# Nanobody variants against a MIP18 family-like protein

The target is a bacterial MIP18 family-like domain-containing protein.

Target sequence: MTPTSEEPLEGTPLIKPSTTDHPLYEKVVEACRTVYDPEIPVNIYDLGLVYTIEISPENDAKIIMTLTAPGCPVAGEMPGWVQDAVACVGGLRDVDVEMTFDPQWGMDMMSDEARLELGFM

Starting nanobody, numbered sequentially along the chain: EVQLVESGGGLVQPGRSLTLSCAASGFTVFDYMMGWYRQAPGKQRELVAAIRFLRTNYADSVKGRFTISRDNAKNSIYLQMNSLRPEDTALYYCAAVDLSYGLKFYWGQGTQVTVSS

The predicted pose of the binder on its target:
């Protein structure tokens, strides 16, 4: 089910189902907000680079994410930055970060806050 | 090679004006989204003004005081800064955003603006 009428917190809604009712969900979101592309002055969550956050009842987190472009110089490092940030959330057992390019990222995935901060609105 | 060279920074008193310039090479400024960002010590780089095609956008803190413009013949952008305040003190960066393959930023070296009595 896609939440079409839900107000986004501060980011573009995740484009795949997420475990939003899990007790650690909001802490994982805030961890993602601490991660930045070194060349883009907006955190990766508000950029819309996090496609989904799944947290199992056993507190295993799976993050599915993308990049603004496949040739990004930090493509090999950013999943590790996300894993490190999310792993600091107390109560998680395992953290797995998966990269995807399906769908391809686009500017429409950015939150309204990110669009404002980058001058698109 | 994409290059952006800012100029026009300096020390000015509150209430005065400055014009920043950014000369671009390696691309045509009309084809990119262009912008001015600023960074004060210990703070994150923030948008000041952006221009894309016929549209301009401004940070709330500078609306009515700053104006971005583009001169395609000189392949340059400008920032007219009026009614300067001490909180406008920062290193000002020119940015070019390539939207062809997602979102790629190119940055200049920055020009310092200091607003002080």
């Amino acid at each position: 089910m896609t939440p079409t009428s839900e107000e986004p917190l501060e980011g573009t809604p995740l484009i795949k189902p997420s475990t939003t009712d899990h007790p650690l969900y909001e802490k994982v979101v805030e961890a993602c907000r601490t991660v930045y592309d070194p060349e883009i002055p907006v955190n990766i969550y508000d950029l819309g680079l996090v496609y989904t956050i799944e947290i199992s009842p056993e507190n295993d987190a799976k993050i599915i994410m993308t990049l603004t472009a496949p040739g990004c110089p930090v493509a090999g490092e950013m999943p590790g930055w996300v894993q490190d940030a999310v792993a600091c959330v107390g109560g998680l057992r395992d953290v797995d970060v998966e990269m995807t390019f399906d769908p391809q990222w686009g500017m429409d995935m950015m939150s309204d806050e990110a669009r404002l901060e980058l001058g698109f609105m | 090679e994409v290059q952006l060279v800012e100029s026009g920074g300096g020390l000015v008193q509150p209430g005065r004006s400055l014009t920043l310039s950014c000369a671009a090479s390696g691309f045509t400024v009309f084809d990119y989204m262009m912008g001015w960002y600023r960074q004060a010590p210990g703070k994150q780089r923030e948008l000041v003004a952006a221009i894309r095609f016929l549209r301009t956008n401004y940070a709330d803190s500078v609306k009515g005081r700053f104006t971005i413009s583009r001169d395609n013949a000189k392949n340059s952008i400008y920032l007219q800064m009026n009614s300067l305040r001490p909180e406008d003190t920062a290193l000002y960066y020119c940015a070019a955003v390539d939207l062809s393959y997602g979102l790629k930023f190119y940055w200049g070296q920055g020009t310092q603006v200091t607003v002080s009595s």

All structures and binding outcomes here are computed predictions rather than measurements.

## Met33Ser/Asn57His/Phe105Thr

Is Met33Ser/Asn57His/Phe105Thr an improvement over the parent, meaning the best design so far, here the starting nanobody?

Result: No, it is predicted to be a large step backward.

In the parent, Met33 in CDR1 rests on target Phe120, and Asn57 in CDR2 hydrogen-bonds to the backbone of target Gly119. Phe105 in CDR3 covers target Ile40, Pro41 and Leu118. The variant has no reliably modeled binding position. Shrinking two hydrophobic side chains plausibly costs packing, but this variant cannot assign blame to any one edit.

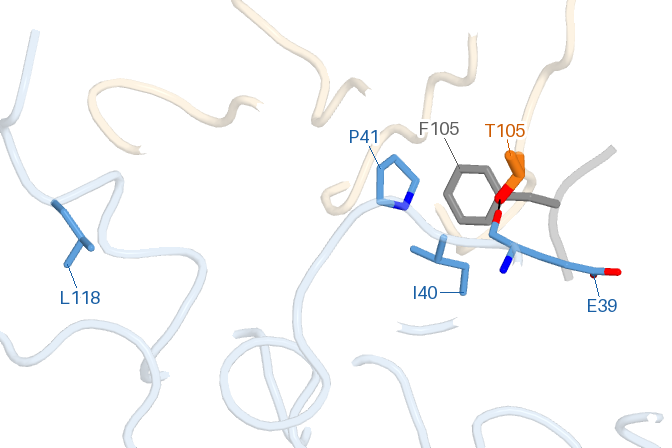
Phe105Thr near target Glu39, Ile40, Pro41 and Leu118, with the old side chain gray, the new one orange and target residues blue. Each close-up shows one of several predicted models, with close polar atoms joined by dashes; only those that persist from model to model count as bonds in the text.

## Arg52Val/Tyr101Trp/Leu103Lys

Does Arg52Val/Tyr101Trp/Leu103Lys undermine what the parent already does well?

Result: Yes, it severely undermines predicted binding.

The parent's Arg52 in CDR2 and Tyr101 in CDR3 only graze the target. Its Leu103, also in CDR3, nestles among target Ile40, Thr68, Trp105 and Phe120, and hydrogen-bonds to Thr68 through its backbone. The variant cannot be placed with confidence. Burying a charged lysine in such nonpolar surroundings is a likely cost, though the other edits may contribute.

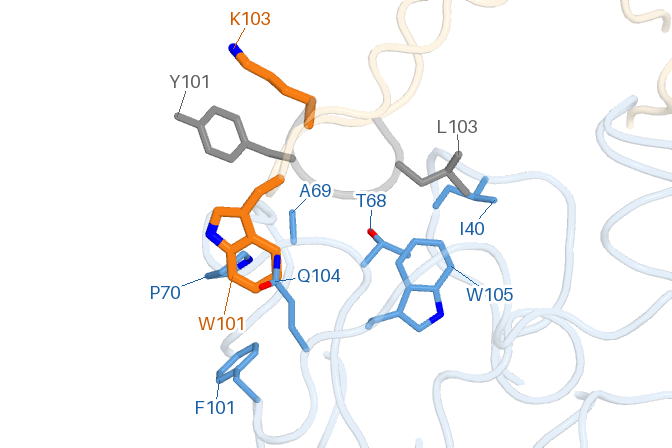
Leu103Lys and Tyr101Trp overlaid on the parent's pose, near target Ile40, Thr68, Ala69, Pro70 and Trp105.

## Leu103Tyr

Which tag fits Leu103Tyr: better, worse or tie?

Result: Worse, by a wide predicted margin.

Replacing this leucine alone leaves no dependable model of the complex. Tyrosine is larger, more rigid and tipped with a hydroxyl, so it may not fit the space between target Ile40, Trp105 and Phe120.

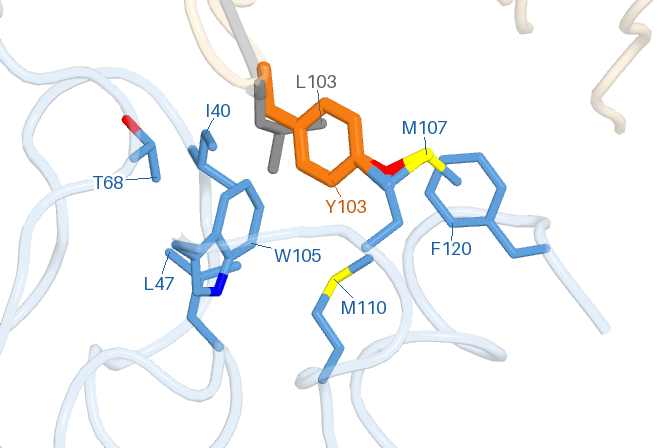
Leu103Tyr among target Ile40, Thr68, Trp105, Met107 and Phe120.

## Lys104Arg

Is Lys104Arg an improvement over the parent?

Result: Yes, it is a predicted improvement, and it is carried forward.

Lys104 in CDR3 has no lasting contact with the target. Arginine forms a salt bridge with target Glu39 and lies against target Ala69. Both side chains are positive, so the gain probably comes from arginine's longer reach and its flat guanidinium group, which pairs well with a carboxylate.

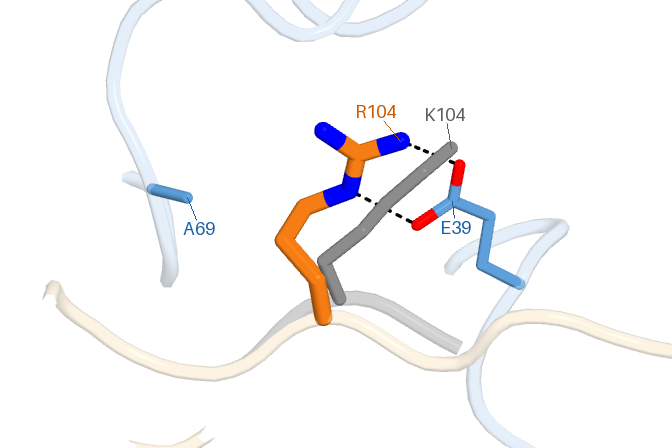
Lys104Arg with target Glu39 and Ala69.

## Arg52Phe/Tyr101Phe/Leu103Tyr

Does Arg52Phe/Tyr101Phe/Leu103Tyr undermine the parent's strengths?

Result: Yes, predicted binding suffers greatly.

In this parent, Arg52 brushes target Phe120, Tyr101 leans on target Pro70, and Leu103 occupies its hydrophobic pocket. No convincing bound arrangement emerges for the variant. Leu103Tyr is damaging by itself in the starting design and could account for this loss, so we learn little about either phenylalanine.

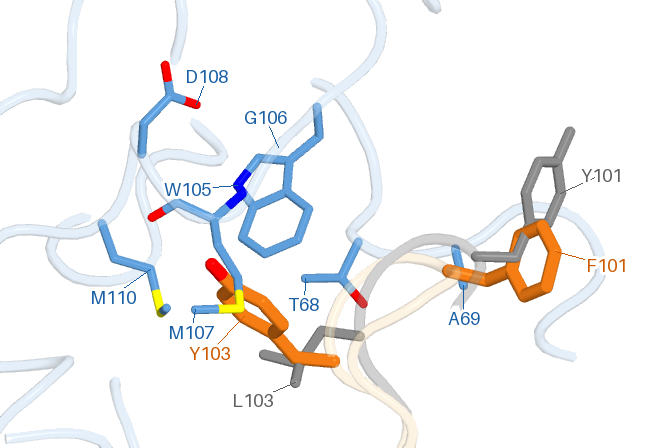
Leu103Tyr and Tyr101Phe superimposed on the parent's pose, near target Thr68, Ala69, Trp105, Met107 and Met110.

## Phe105Thr

Is Phe105Thr on its own better, worse or a tie?

Result: Far worse in the prediction.

The parent's ring spreads across target Ile40, Pro41 and Leu118, whereas with threonine the nanobody's placement is uncertain. A short, partly polar side chain presumably covers too little of this nonpolar patch. This edit could therefore be enough to explain the first variant's outcome.

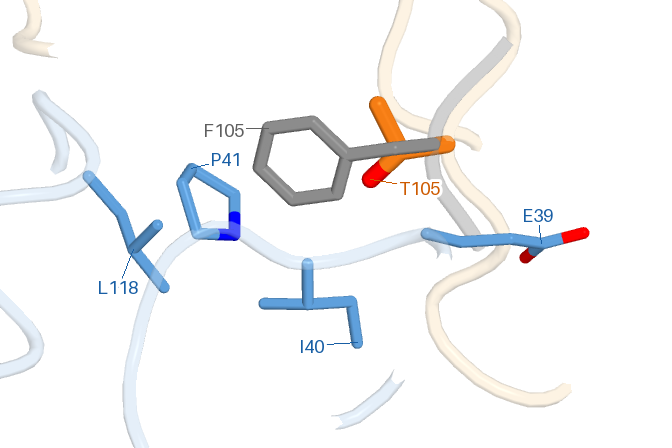
Phe105Thr laid onto the parent's pose, beside target Glu39, Ile40, Pro41 and Leu118.

## Phe53Asp

Does Phe53Asp improve on the parent?

Result: Yes, predicted binding improves, and Asp53 joins Arg104 in the parent.

Neither phenylalanine nor aspartate at this CDR2 position makes a persistent contact with the target, so the contacts do not explain the gain. Aspartate generally suits a water-exposed site better than phenylalanine does, but whether that matters here is unknown.

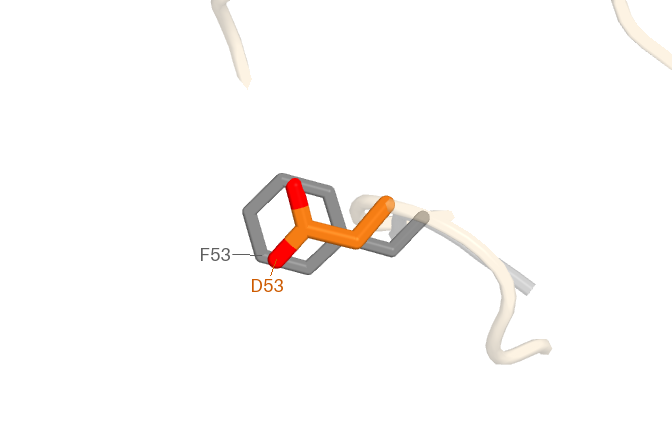
Phe53Asp, with no target residue close enough to be drawn.

## Phe105Arg

Does Phe105Arg undermine what the parent does well?

Result: Yes, the predicted damage is large.

In this parent, Phe105 lies against target Glu39, Ile40 and Leu118. One might expect arginine to pair with the glutamate, yet the variant yields no trustworthy complex. The patch seems to need a broad nonpolar face, and target Glu39 already has a partner in the binder's Arg104.

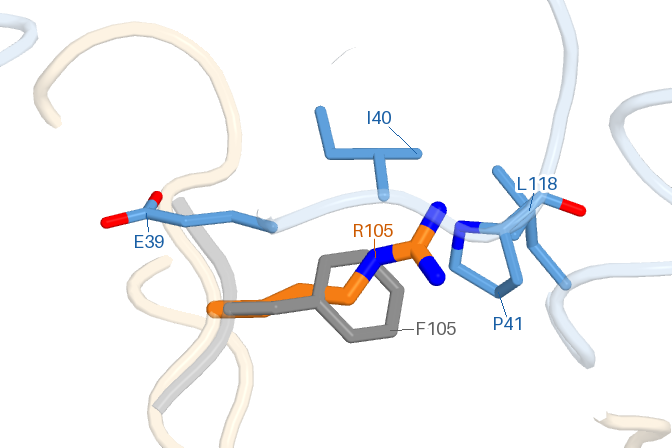
Phe105Arg overlaid on the parent's pose, near target Glu39, Ile40, Pro41 and Leu118.

## Leu103Gln

How would you tag Leu103Gln: better, worse or tie?

Result: Worse, with a steep fall in predicted binding.

Glutamine is close to leucine in size, but it would bring an amide among target Ile40, Trp105 and Phe120. Its actual contacts cannot be modeled reliably. An amide pays a price for leaving water unless it finds hydrogen-bond partners, which suggests that size alone does not satisfy this pocket.

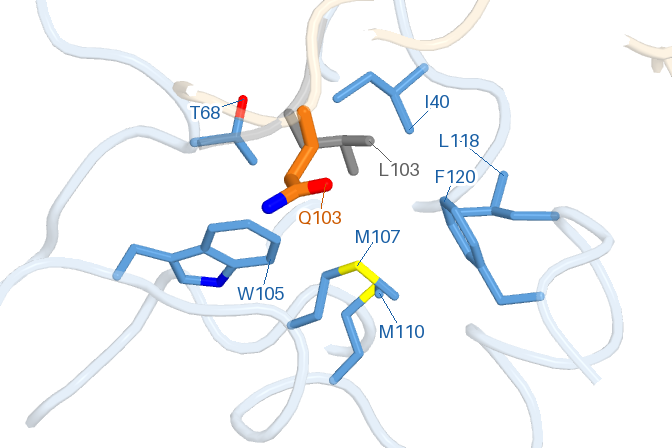
Leu103Gln set onto the parent's pose, among target Ile40, Thr68, Trp105, Met107 and Phe120.

## Asn57Arg/Gly102His/Leu103Arg

Is Asn57Arg/Gly102His/Leu103Arg an improvement over the parent?

Result: No, it is computed to be a long step backward.

The parent's Asn57 hydrogen-bonds to the backbone of target Gly119 and touches target Met121. Its Gly102 in CDR3 skims target Thr68 and Trp105, next to the pocket that holds the binder's Leu103. All three edits add bulk, and the variant finds no well-defined position. Charge in the pocket is a plausible cause, but the effects cannot be separated.

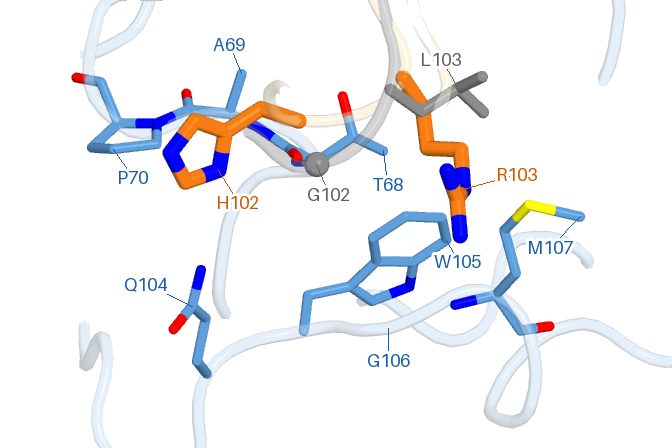
Leu103Arg and Gly102His on the parent's pose, near target Thr68, Ala69, Pro70, Trp105 and Met107.

## Phe105Val

Does Phe105Val undercut the parent?

Result: Yes, it weakens predicted binding.

Where phenylalanine presses against target Glu39, Ile40 and Leu118, valine only just reaches Glu39, Ile40 and Pro41. The effects spread. The binder's framework Tyr37 moves its hydrogen bond from the backbone of target Leu118 to that of Glu117 and gains contact with target Pro41. Binder Leu47 and Val97 lose their respective contacts with target Gly119 and Phe120. Valine is nonpolar but appears too small to replace the ring.

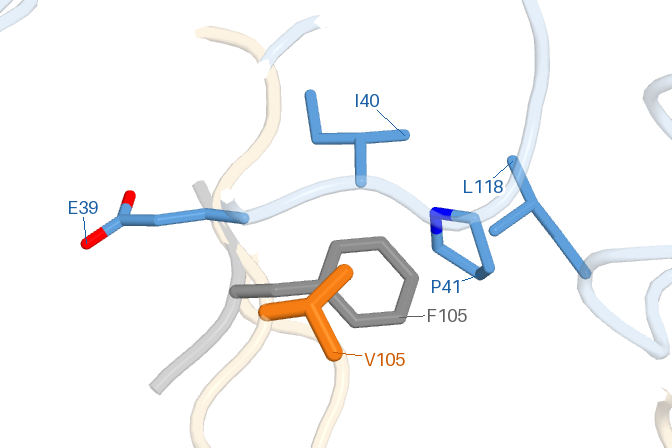
Phe105Val with target Glu39, Ile40, Pro41 and Leu118.

## Leu103Tyr with Asp53 and Arg104

With Asp53 and Arg104 in the parent, is Leu103Tyr better, worse or a tie?

Result: Much worse again, as modeled.

Leucine's packing and backbone hydrogen bonding with target Thr68 give way to an uncertain complex. Gains elsewhere in the nanobody apparently cannot offset a poor fit in this pocket.

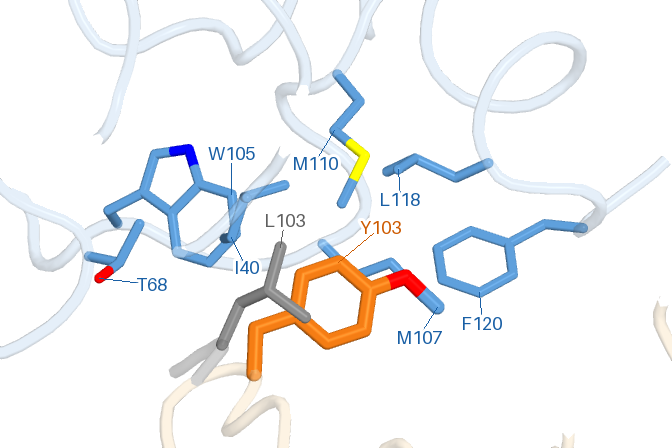
Leu103Tyr near target Ile40, Thr68, Trp105, Leu118 and Phe120.

## Val97Ile/Leu103Tyr/Phe105Trp

Is Val97Ile/Leu103Tyr/Phe105Trp an advance on the parent?

Result: No, it is a major predicted setback.

The parent's Val97 in CDR3 sits against target Phe120, while its Leu103 and Phe105 both meet target Ile40. Enlarging all three may crowd the interface, and no credible placement results. Because Leu103Tyr is so damaging alone, the merits of Ile97 and Trp105 in the binder remain open.

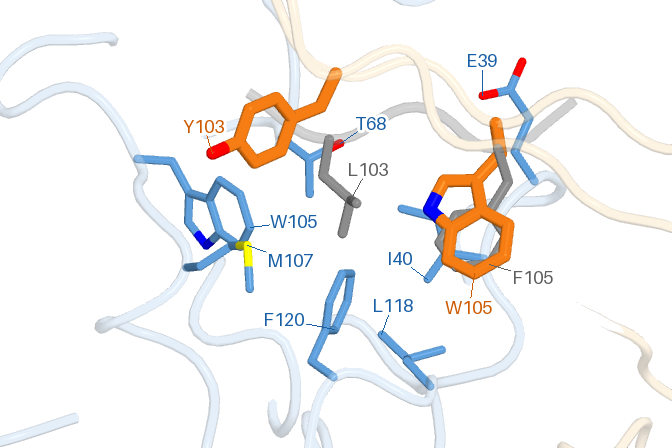
Leu103Tyr and Phe105Trp on the parent's pose, near target Glu39, Ile40, Trp105, Leu118 and Phe120.

## Leu103Ile

Does Leu103Ile undermine what the parent already does well?

Result: Yes, it sharply undermines predicted binding.

Isoleucine keeps a backbone hydrogen bond to target Thr68, still meets target Trp105 and Phe120, and adds target Met107 and Met110. However, it loses the packing against target Ile40 and Thr68, along with the backbone-to-backbone bond to Thr68. Binder Leu99 also parts from target Met107, and binder Arg104 from target Ala69.

The two side chains are isomers, so shape is the likely issue. Isoleucine branches right beside the backbone, which may change how the loop seats.

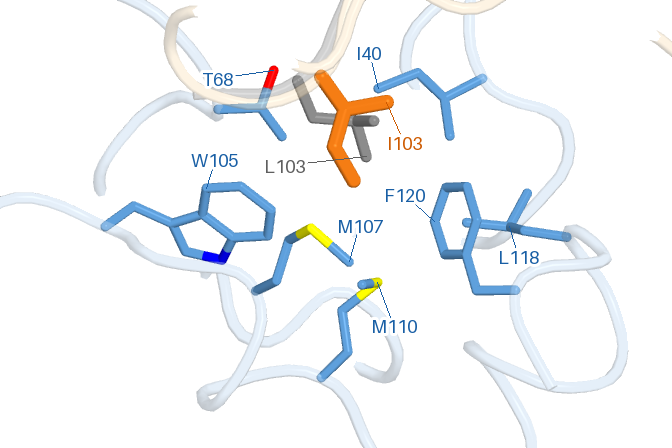
Leu103Ile among target Ile40, Thr68, Trp105, Met107, Met110 and Phe120.

## Leu54Asp/Thr56Ile/Leu99Ile

Which tag belongs on Leu54Asp/Thr56Ile/Leu99Ile: better, worse or tie?

Result: Better in the prediction, and all three edits pass into the parent.

CDR2 positions 54 and 56 make no sustained target contact before or after. In CDR3, Ile99 meets target Met107 and Phe120 just as leucine does, while binder Phe105 trades contact with target Glu39 for Pro41. These modest changes do not clearly explain the gain, and no single edit can take the credit.

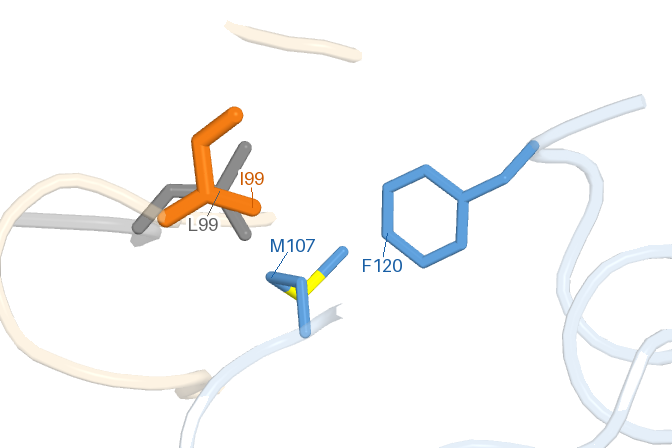
Leu99Ile with target Met107 and Phe120.

## Phe105Val with Asp54, Ile56 and Ile99

Is Phe105Val an improvement over this updated parent?

Result: No, it is a predicted step backward.

The ring's packing against target Ile40, Pro41 and Leu118 dwindles to glancing contact with Glu39 and Ile40. Binder Tyr37 again shifts its hydrogen bond from target Leu118 to Glu117 and picks up Pro41, and binder Leu103 gains packing against target Thr68. Meanwhile, binder Leu47 and Ala50 lose target Gly119. The rearrangement seems unable to make up for the missing ring.

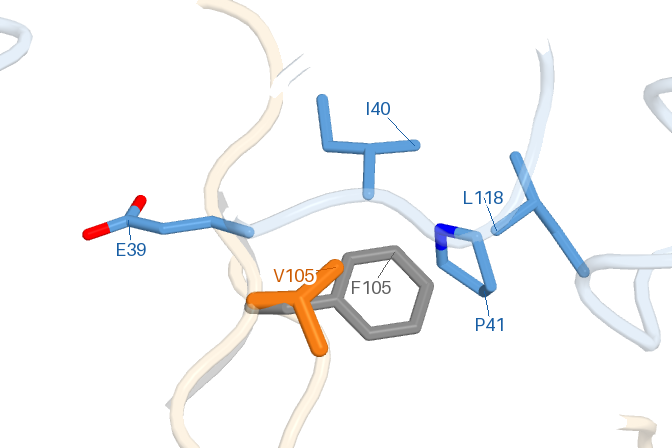
Phe105Val beside target Glu39, Ile40, Pro41 and Leu118.

## Phe53Asp/Leu54Asp/Thr56Ile/Leu99Ile/Lys104Arg

The best design of the series carries these five edits. Its interface is modeled with confidence, and it is predicted to bind far better than the starting nanobody.

Final sequence: EVQLVESGGGLVQPGRSLTLSCAASGFTVFDYMMGWYRQAPGKQRELVAAIRDDRINYADSVKGRFTISRDNAKNSIYLQMNSLRPEDTALYYCAAVDISYGLRFYWGQGTQVTVSS

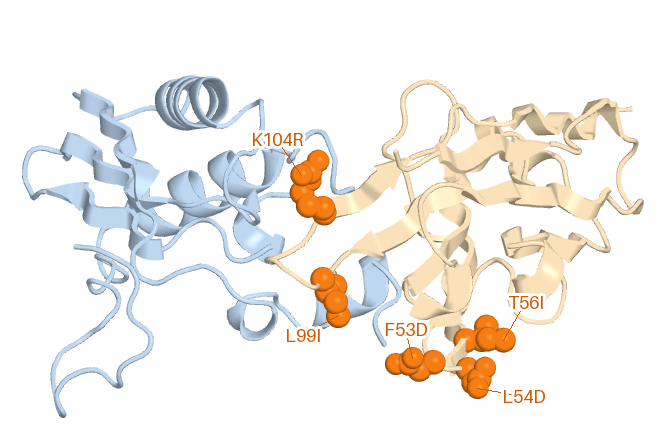
The whole final complex, with the target pale blue, the binder pale orange and side chains that differ from the start as orange spheres.

## What does this target want from a binder?

Above all, the predictions favor a closely fitted hydrophobic CDR3. Position 103 prefers leucine, which in the final design sits among target Ile40, Trp105, Met107 and Phe120 while its backbone bonds to target Thr68. Position 105 prefers phenylalanine, broad enough to span target Ile40, Pro41 and Leu118. Between them, arginine is favored over lysine at 104, where it reaches target Glu39.

Other contacts support this core, though none is tested alone. Binder Met33, Val97 and Ile99 surround target Phe120, and binder Tyr37, Asn57 and Trp107 hydrogen-bond to the target backbone at Leu118, Gly119 and Glu39, respectively. Aspartate is favored at binder position 53 without an evident contact.

The predictions argue against polar, bulkier or differently branched replacements at 103, and against small or positively charged ones at 105. They favor keeping those two anchors and making edits around them.